# Nanobody design against elongation factor 1-beta

The target is elongation factor 1-beta from the TACK group.

Target sequence: MGKVLVLVRLLPEDVETTPETLLERVKEKLPEIYEVLRHQAEPIAFGLQALRMIIAMPEEYIGGTNELEEILSQVQGVSQVDVLNVSRAL

Starting nanobody, numbered sequentially along the chain: QVQLQQSGGGLVQAGGSLRLSCAASGRTSSIIAMGWFRQAPGKEREFVGGIFSRTGRTTYADSVRGRFTISRDDAKATVYLQMNSLKPEDTAVYYCATLVSVTRGGYNYPEEIWGQGTQVTVSS

Co-folded model of the target and the binder:
Amino acid sequence: MGKVLVLVRLLPEDVETTPETLLERVKEKLPEIYEVLRHQAEPIAFGLQALRMIIAMPEEYIGGTNELEEILSQVQGVSQVDVLNVSRAL
Amino acid sequence: QVQLQQSGGGLVQAGGSLRLSCAASGRTSSIIAMGWFRQAPGKEREFVGGIFSRTGRTTYADSVRGRFTISRDDAKATVYLQMNSLKPEDTAVYYCATLVSVTRGGYNYPEEIWGQGTQVTVSS
Repeated sequence: MGKVLVLVRLLPEDVETTPETLLERVKEKLPEIYEVLRHQAEPIAFGLQALRMIIAMPEEYIGGTNELEEILSQVQGVSQVDVLNVSRAL
Repeated sequence: QVQLQQSGGGLVQAGGSLRLSCAASGRTSSIIAMGWFRQAPGKEREFVGGIFSRTGRTTYADSVRGRFTISRDDAKATVYLQMNSLKPEDTAVYYCATLVSVTRGGYNYPEEIWGQGTQVTVSS
């Protein structure tokens, strides 16, 4: 069963948006074909904490990460979406 | 490619006030946050306060909360640090800094840009 793993980083728009809040909003907005496998807070600067996630999607899902990036960019409190890595899982 | 120009600073008696300015130029639309850090002799650089571009929210270190205020003038891409009720412990070199978004290889990364620093000295 083939899956694609996407490592993403979400930067919040200010310190009031925590990684925990971002994760909750992501899970509410993501279609079920995407699965958050892992997540971690990442300190940036100015007191900001980014949310790093590994997200799985089906290998047969064509179009790369563009749809995922668009969905994540529309999550309330996100200022920037960074795709850091894309790989296949076995 | 954001450049920072600091102004203000100097000598003031305890209890007095100073205002620092930091003007940004270049690709200022890439600025995520602006603010100040300070470094006293023999001490580590510490965060003082900052303002987030998108929301306008400010945040402050506990040591200065209630005494220092950050404001901005969007037309001039300039932030101000109003320092009131100054104490000798506030003596330091103050650095303006920005967190900017930089694009490399199609990906965005946060990066810090620093001003040259200005001395603030608070005498007893």

Every structure here is computed, and each effect on binding comes from a calculation rather than an experiment.

1. Tyr107→Asp/Pro110→Val changes the binder's CDR3, where Tyr107 rests on target Val83 and Pro110 on target Arg9, Leu11 and Ile44. This candidate's predicted binding is on par with that of the starting design, which remains the working design. Asp107 finds no lasting partner and Val110 keeps only Leu11, so the lost contacts appear dispensable.

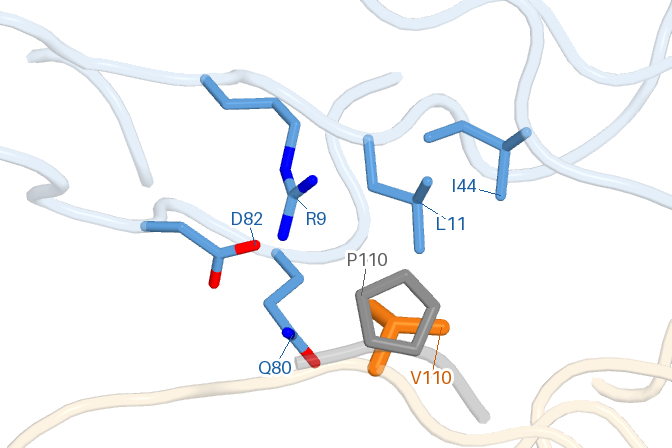
Pro110→Val near target Arg9, Leu11, Ile44, Gln80 and Asp82, with the old side chain gray, the new one orange and target residues blue. Dashes in these pictures mark polar contacts in a single prediction; the description keeps to bonds found in a majority of the models.

2. Leu99→Val shortens a CDR3 side chain that lies against target Ile44 and Phe46. Predicted affinity drops sharply relative to the working design, and no reliable bound structure emerges. Valine is still hydrophobic, but it is shorter and branches next to the backbone, so it probably cannot fill this nonpolar patch as leucine does.

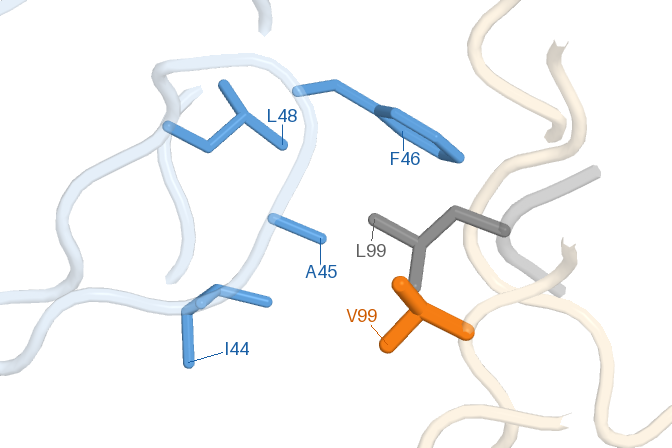
Leu99→Val with target Ile44, Ala45, Phe46 and Leu48.

3. Phe52→Trp/Asn108→Tyr enlarges two residues. Phe52, in CDR2, sits against target Asp14, Val15, Phe46 and Leu48, while Asn108, in CDR3, touches target Gln80. In the model, the pair seems to hurt binding badly, leaving the binder's placement uncertain. Tryptophan may be too broad for the space between the target's two loops, though Tyr108 could also contribute.

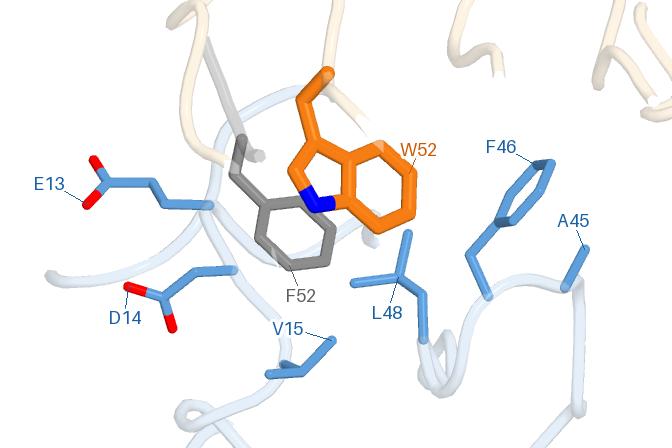
Phe52→Trp with target Glu13, Asp14, Val15, Ala45, Phe46 and Leu48.

4. Phe52→Leu/Arg57→Asp removes that same ring along with a CDR2 arginine that contacts target Glu16 and forms a salt bridge with target Asp14. The candidate is expected to bind far less avidly than the working design and has no dependable docked position. Aspartate would bring negative charge to an acidic loop, and leucine lacks a flat aromatic face. Either could explain the loss.

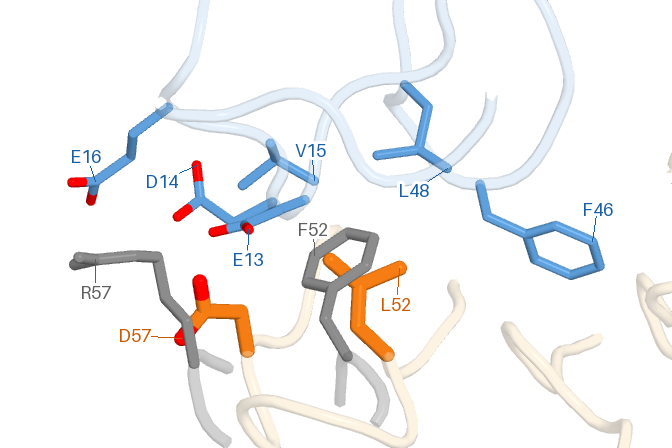
Phe52→Leu/Arg57→Asp with target Glu13, Asp14, Val15, Glu16, Phe46 and Leu48.

5. Ser101→His replaces a CDR3 serine that hydrogen-bonds to target Gln80. Its modelled binding is stronger, and it becomes the working design. His101 lies against Gln80 and hydrogen-bonds to both it and target Asp82, so a longer polar side chain likely suits this strand. Nearby, binder Asn108 moves from Gln80 to Asp82, and Tyr107 meets target Leu84. The gain comes even though binder Arg54 loses its salt bridge to target Glu13 and its hydrogen bond to the target's Val78 backbone.

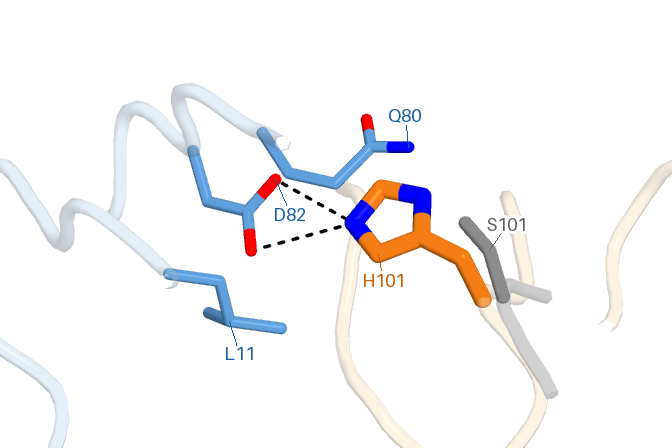
Ser101→His with target Leu11, Gln80 and Asp82.

6. Ala33→Tyr/Ala97→Tyr puts rings at two small positions: CDR1 Ala33 touches target Phe46, and CDR3 Ala97 just grazes it. Computed affinity falls far below that of the working design, with no credible complex. The alanines probably leave the room that Phe46 occupies, and one or both tyrosines may take it away.

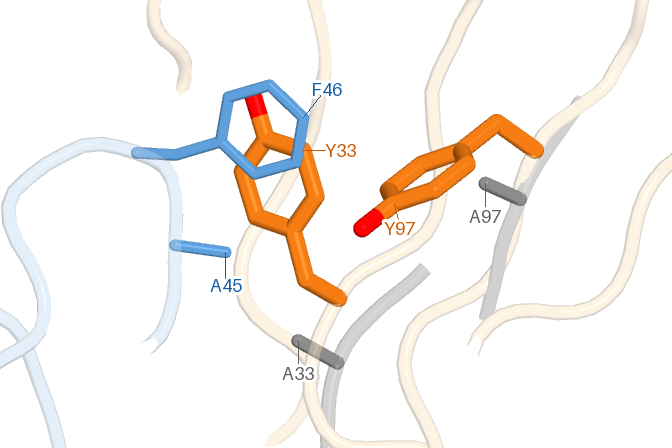
Ala33→Tyr/Ala97→Tyr with target Ala45 and Phe46.

7. Val102→Ile/Asn108→Tyr alters CDR3, where Val102 has no consistent target contact and Asn108 now rests on target Asp82. The prediction suggests that this hurts binding. Ile102 remains out of contact and Tyr108 only brushes target Arg9 and Asp82, although binder Arg54 recovers both of its earlier polar links. A bulky ring may fit beside Asp82 less well than a compact amide.

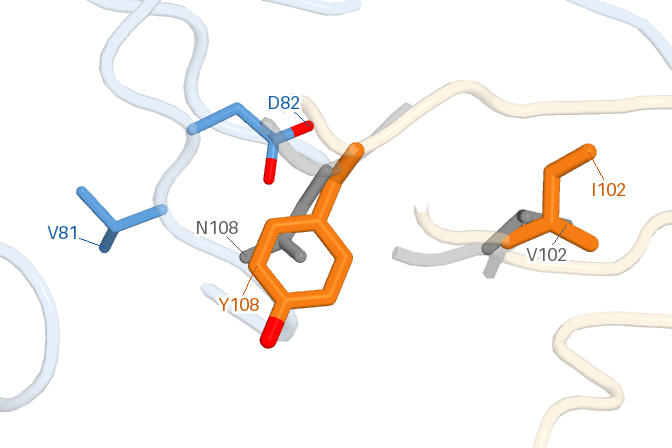
Val102→Ile/Asn108→Tyr with target Val81 and Asp82.

8. Thr55→Ser removes a methyl group from a CDR2 residue that fits against target Glu13 and Asp14 and hydrogen-bonds to the latter. The model has this binder holding the target less avidly than the working design. Ser55 keeps the hydrogen bond but loses the packing, and binder His101 loses its bond to target Asp82. Threonine's methyl probably helps seat the binder on the acidic loop.

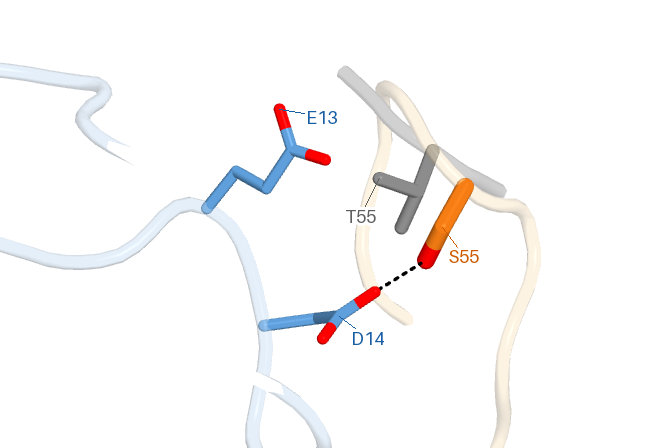
Thr55→Ser with target Glu13 and Asp14.

9. Arg54→Ala/Glu112→Leu removes two charges. CDR2 Arg54 currently lies against target Glu13 and Ser79, and CDR3 Glu112 against target Ala45. Predicted binding is stronger, and both replacements enter the working design. Ala54 still touches Glu13, while Leu112 reaches target Phe46 as well as Ala45. Leucine plausibly suits that nonpolar surface better than a carboxylate, and the arginine had already lost its salt bridge, but their separate effects are unknown.

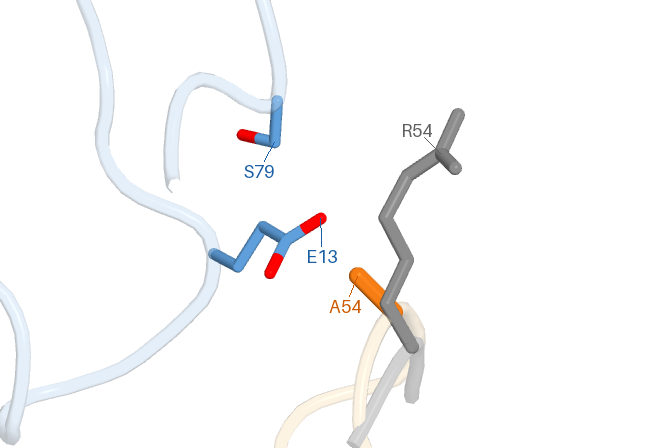
Arg54→Ala with target Glu13 and Ser79.

10. Ile32→Val/Gly50→Arg changes two lightly engaged residues: CDR1 Ile32 skims target Leu11 and Leu48, and CDR2 Gly50 skims target Phe46. Predicted affinity decreases steeply. Val32 settles on Leu11, Arg50 meets Phe46 and hydrogen-bonds to its backbone, and binder Asn108 gains a hydrogen bond to target Asp82. However, packing is lost between binder Phe47 and Phe46, binder Arg57 and target Asp14, and binder His101 and Asp82. The long arginine may be wedging the surfaces apart.

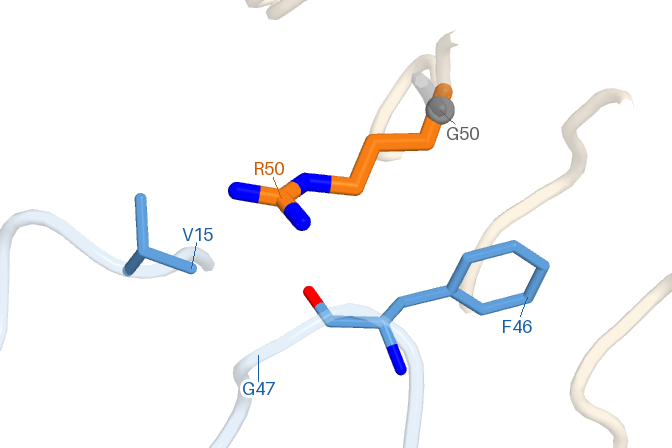
Gly50→Arg with target Val15, Phe46 and Gly47.

11. Met34→Tyr/Asn108→Trp replaces a CDR1 methionine in marginal contact with target Phe46 and the asparagine resting on target Asp82. By calculation, the pair seems to hurt binding. Tyr34 is just as marginal and Trp108 still rests on Asp82, so the contacts do not explain the decline.

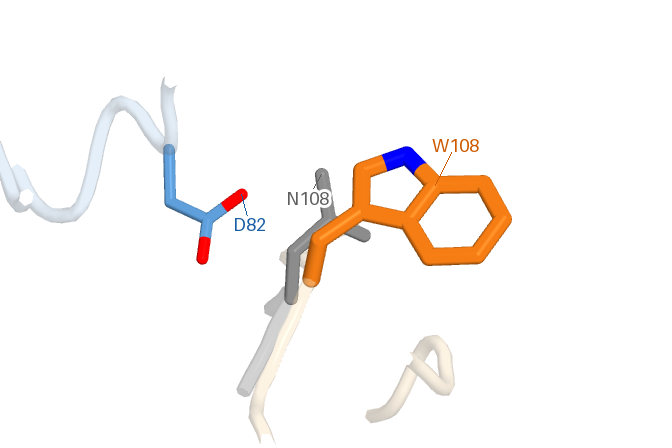
Asn108→Trp with target Asp82.

12. Phe52→Asn/Tyr109→Ser exchanges two rings for small polar groups. Phe52 spans target Asp14, Val15, Phe46 and Leu48, whereas CDR3 Tyr109 only brushes target Arg9 and Asp82. The candidate is predicted to bind much less avidly, and its position on the target is unresolved. Losing the ring at 52 is the likelier cause, since asparagine would cover that largely nonpolar surface poorly.

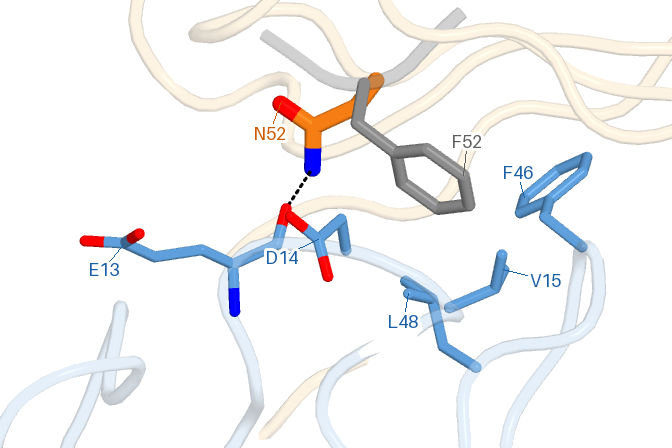
Phe52→Asn with target Glu13, Asp14, Val15, Phe46 and Leu48.

13. Gly35→Ile/Tyr107→Phe adds a side chain to a CDR1 glycine at the edge of target Phe46 and removes the hydroxyl from Tyr107, now only faintly touching target Leu84. Modelled binding is far weaker than that of the working design, with no trustworthy complex. Position 107 accepted aspartate in candidate 1, so suspicion falls on Ile35 crowding the space around Phe46.

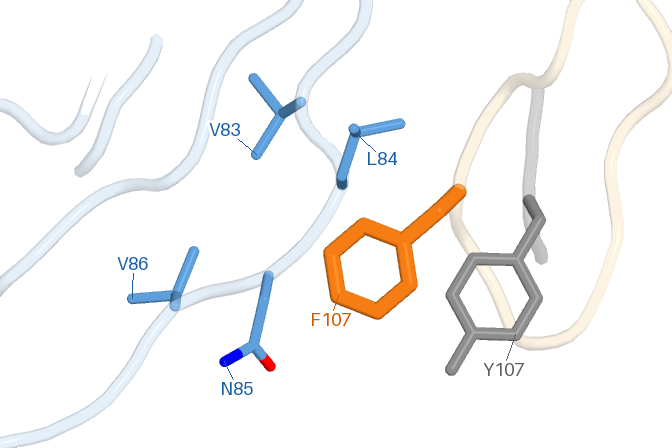
Tyr107→Phe with target Val83, Leu84, Asn85 and Val86.

14. Tyr109→Phe/Leu112→Gln changes the CDR3 tyrosine that grazes target Arg9 and Asp82 and the leucine lying on target Ala45 and Phe46. Computed affinity roughly matches that of the working design, which stays unchanged. Phe109 keeps the same light contacts, Gln112 retains only Ala45, and binder Pro110 slips off Arg9. Neither the hydroxyl at 109 nor the contact between position 112 and Phe46 appears essential.

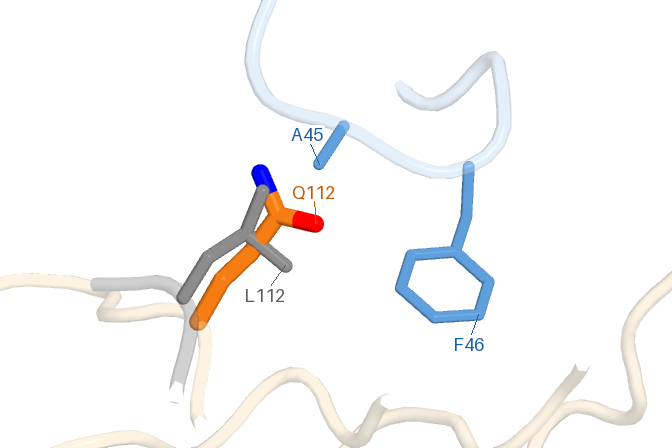
Leu112→Gln with target Ala45 and Phe46.

15. Phe52→Gln/Arg57→Leu replaces the CDR2 ring set against target Asp14, Val15, Phe46 and Leu48, and the arginine that touches target Glu16 and pairs with Asp14. In the prediction, this seems to hurt binding severely, and no convincing bound arrangement is found. Glutamine is a poor substitute for an aromatic face and leucine cannot form a salt bridge, so both may matter.

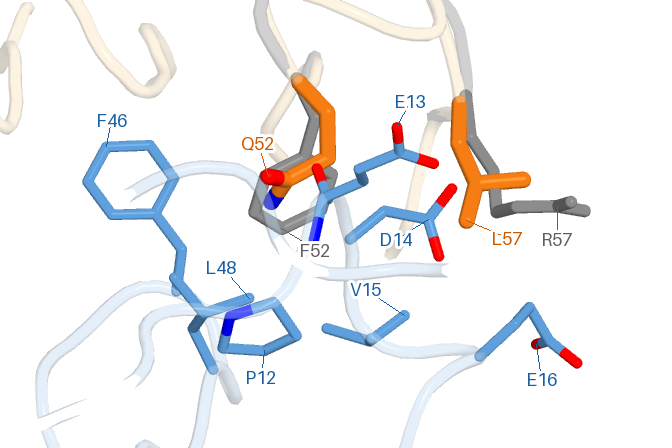
Phe52→Gln/Arg57→Leu, overlaid on the earlier design's pose, with target Pro12, Glu13, Asp14, Val15, Glu16, Phe46 and Leu48.

16. Phe52→Asp/Leu99→Phe changes two binder residues that contact target Phe46, with Leu99 also covering target Ile44 and Ala45. This binder is expected to hold the target far less avidly, and the model cannot place it with confidence. Asp52 would put a negative charge near both target Asp14 and nonpolar side chains, while Phe99 may be the wrong shape for the space leucine fills.

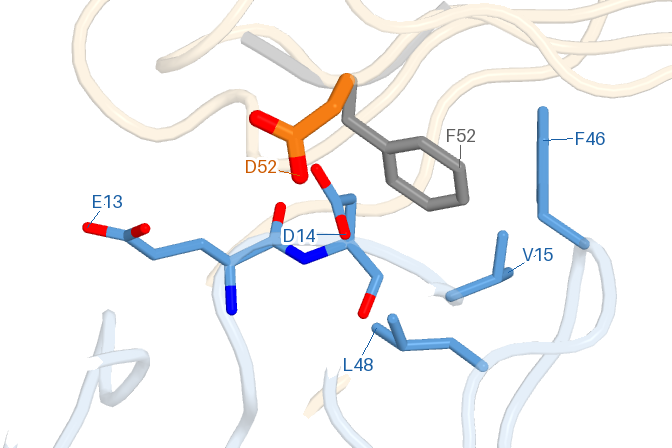
Phe52→Asp, overlaid on the earlier design's pose, with target Glu13, Asp14, Val15, Phe46 and Leu48.

17. Ala33→Tyr/Leu112→Phe enlarges two more neighbours of target Phe46, of which Leu112 also touches target Ala45. Predicted binding is much weaker than that of the working design, and the docking is unreliable. Tyr33 is shared with candidate 6, which makes crowding at that position a plausible cause, although it is never tested alone.

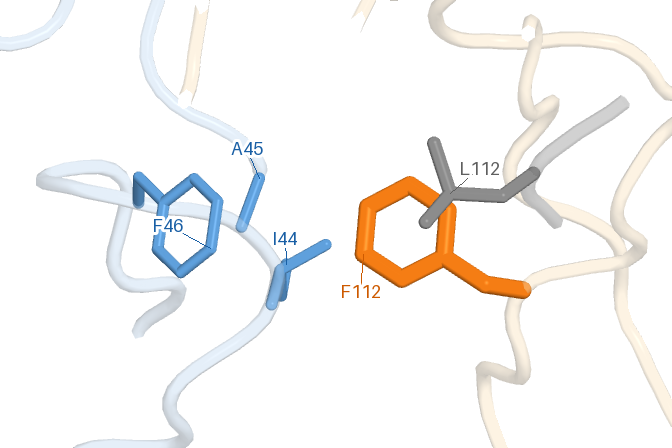
Leu112→Phe with target Ile44, Ala45 and Phe46.

18. Phe52→Tyr/Thr98→Tyr adds a hydroxyl to the ring lying on target Asp14, Val15, Phe46 and Leu48, and replaces a CDR3 threonine with no stable target contact. Predicted affinity increases, and both replacements are kept. Tyr52 preserves the ring's contacts and adds a hydrogen bond to the Phe46 backbone, while binder Leu112 loses touch with target Ala45. The new bond is a likely source of the gain, but an indirect effect of Tyr98, which stays off the target, cannot be excluded.

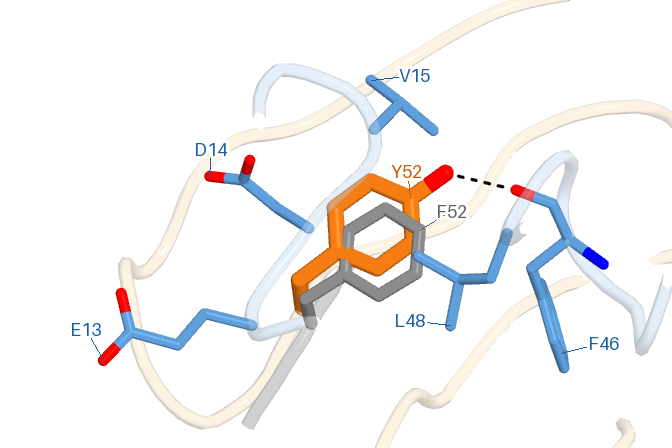
Phe52→Tyr with target Glu13, Asp14, Val15, Phe46 and Leu48.

The best design overall is candidate 18, carrying Phe52→Tyr/Arg54→Ala/Thr98→Tyr/Ser101→His/Glu112→Leu. Its interface is modelled with confidence, and its predicted binding is far stronger than that of the starting nanobody.

Final sequence: QVQLQQSGGGLVQAGGSLRLSCAASGRTSSIIAMGWFRQAPGKEREFVGGIYSATGRTTYADSVRGRFTISRDDAKATVYLQMNSLKPEDTAVYYCAYLVHVTRGGYNYPELIWGQGTQVTVSS

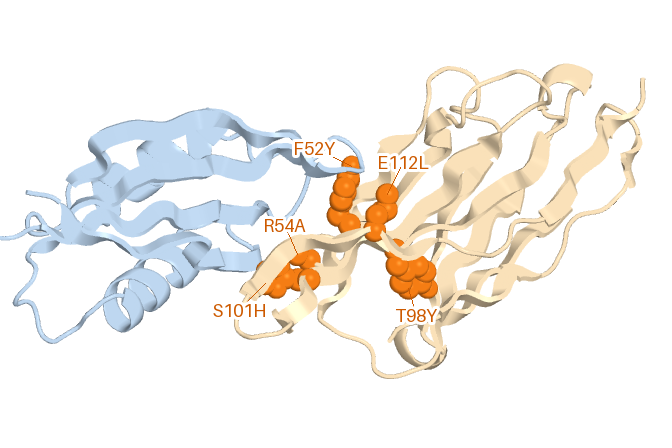
The whole final complex, with the target pale blue, the binder pale orange and the side chains that differ from the start as orange spheres.

The predictions favor a binder that encloses target Phe46 without crowding it. Binder Ala33, Phe37, Phe47, Tyr52, Ala97, Leu99 and Leu112 surround that residue. Position 52 does best with a single aromatic ring, and tyrosine can also bond to the target backbone. Position 99 favors leucine, as even valine is heavily penalized. Positions 33, 35, 50 and 97 are best left small, although the evidence for this comes from paired replacements.

On the target's acidic loop, the predictions favor binder Thr55, with both its hydroxyl and its methyl, and Arg57 paired with target Asp14. Binder position 54 can do without a positive charge. On the strand bearing target Gln80 and Asp82, they favor histidine at binder position 101 and the compact Asn108. Binder positions 107, 109, 110 and 112 tolerate some variation. The changes to avoid are added bulk at the small positions around target Phe46, loss of the ring at 52, large aromatics at 108, and acidic side chains facing target Asp14.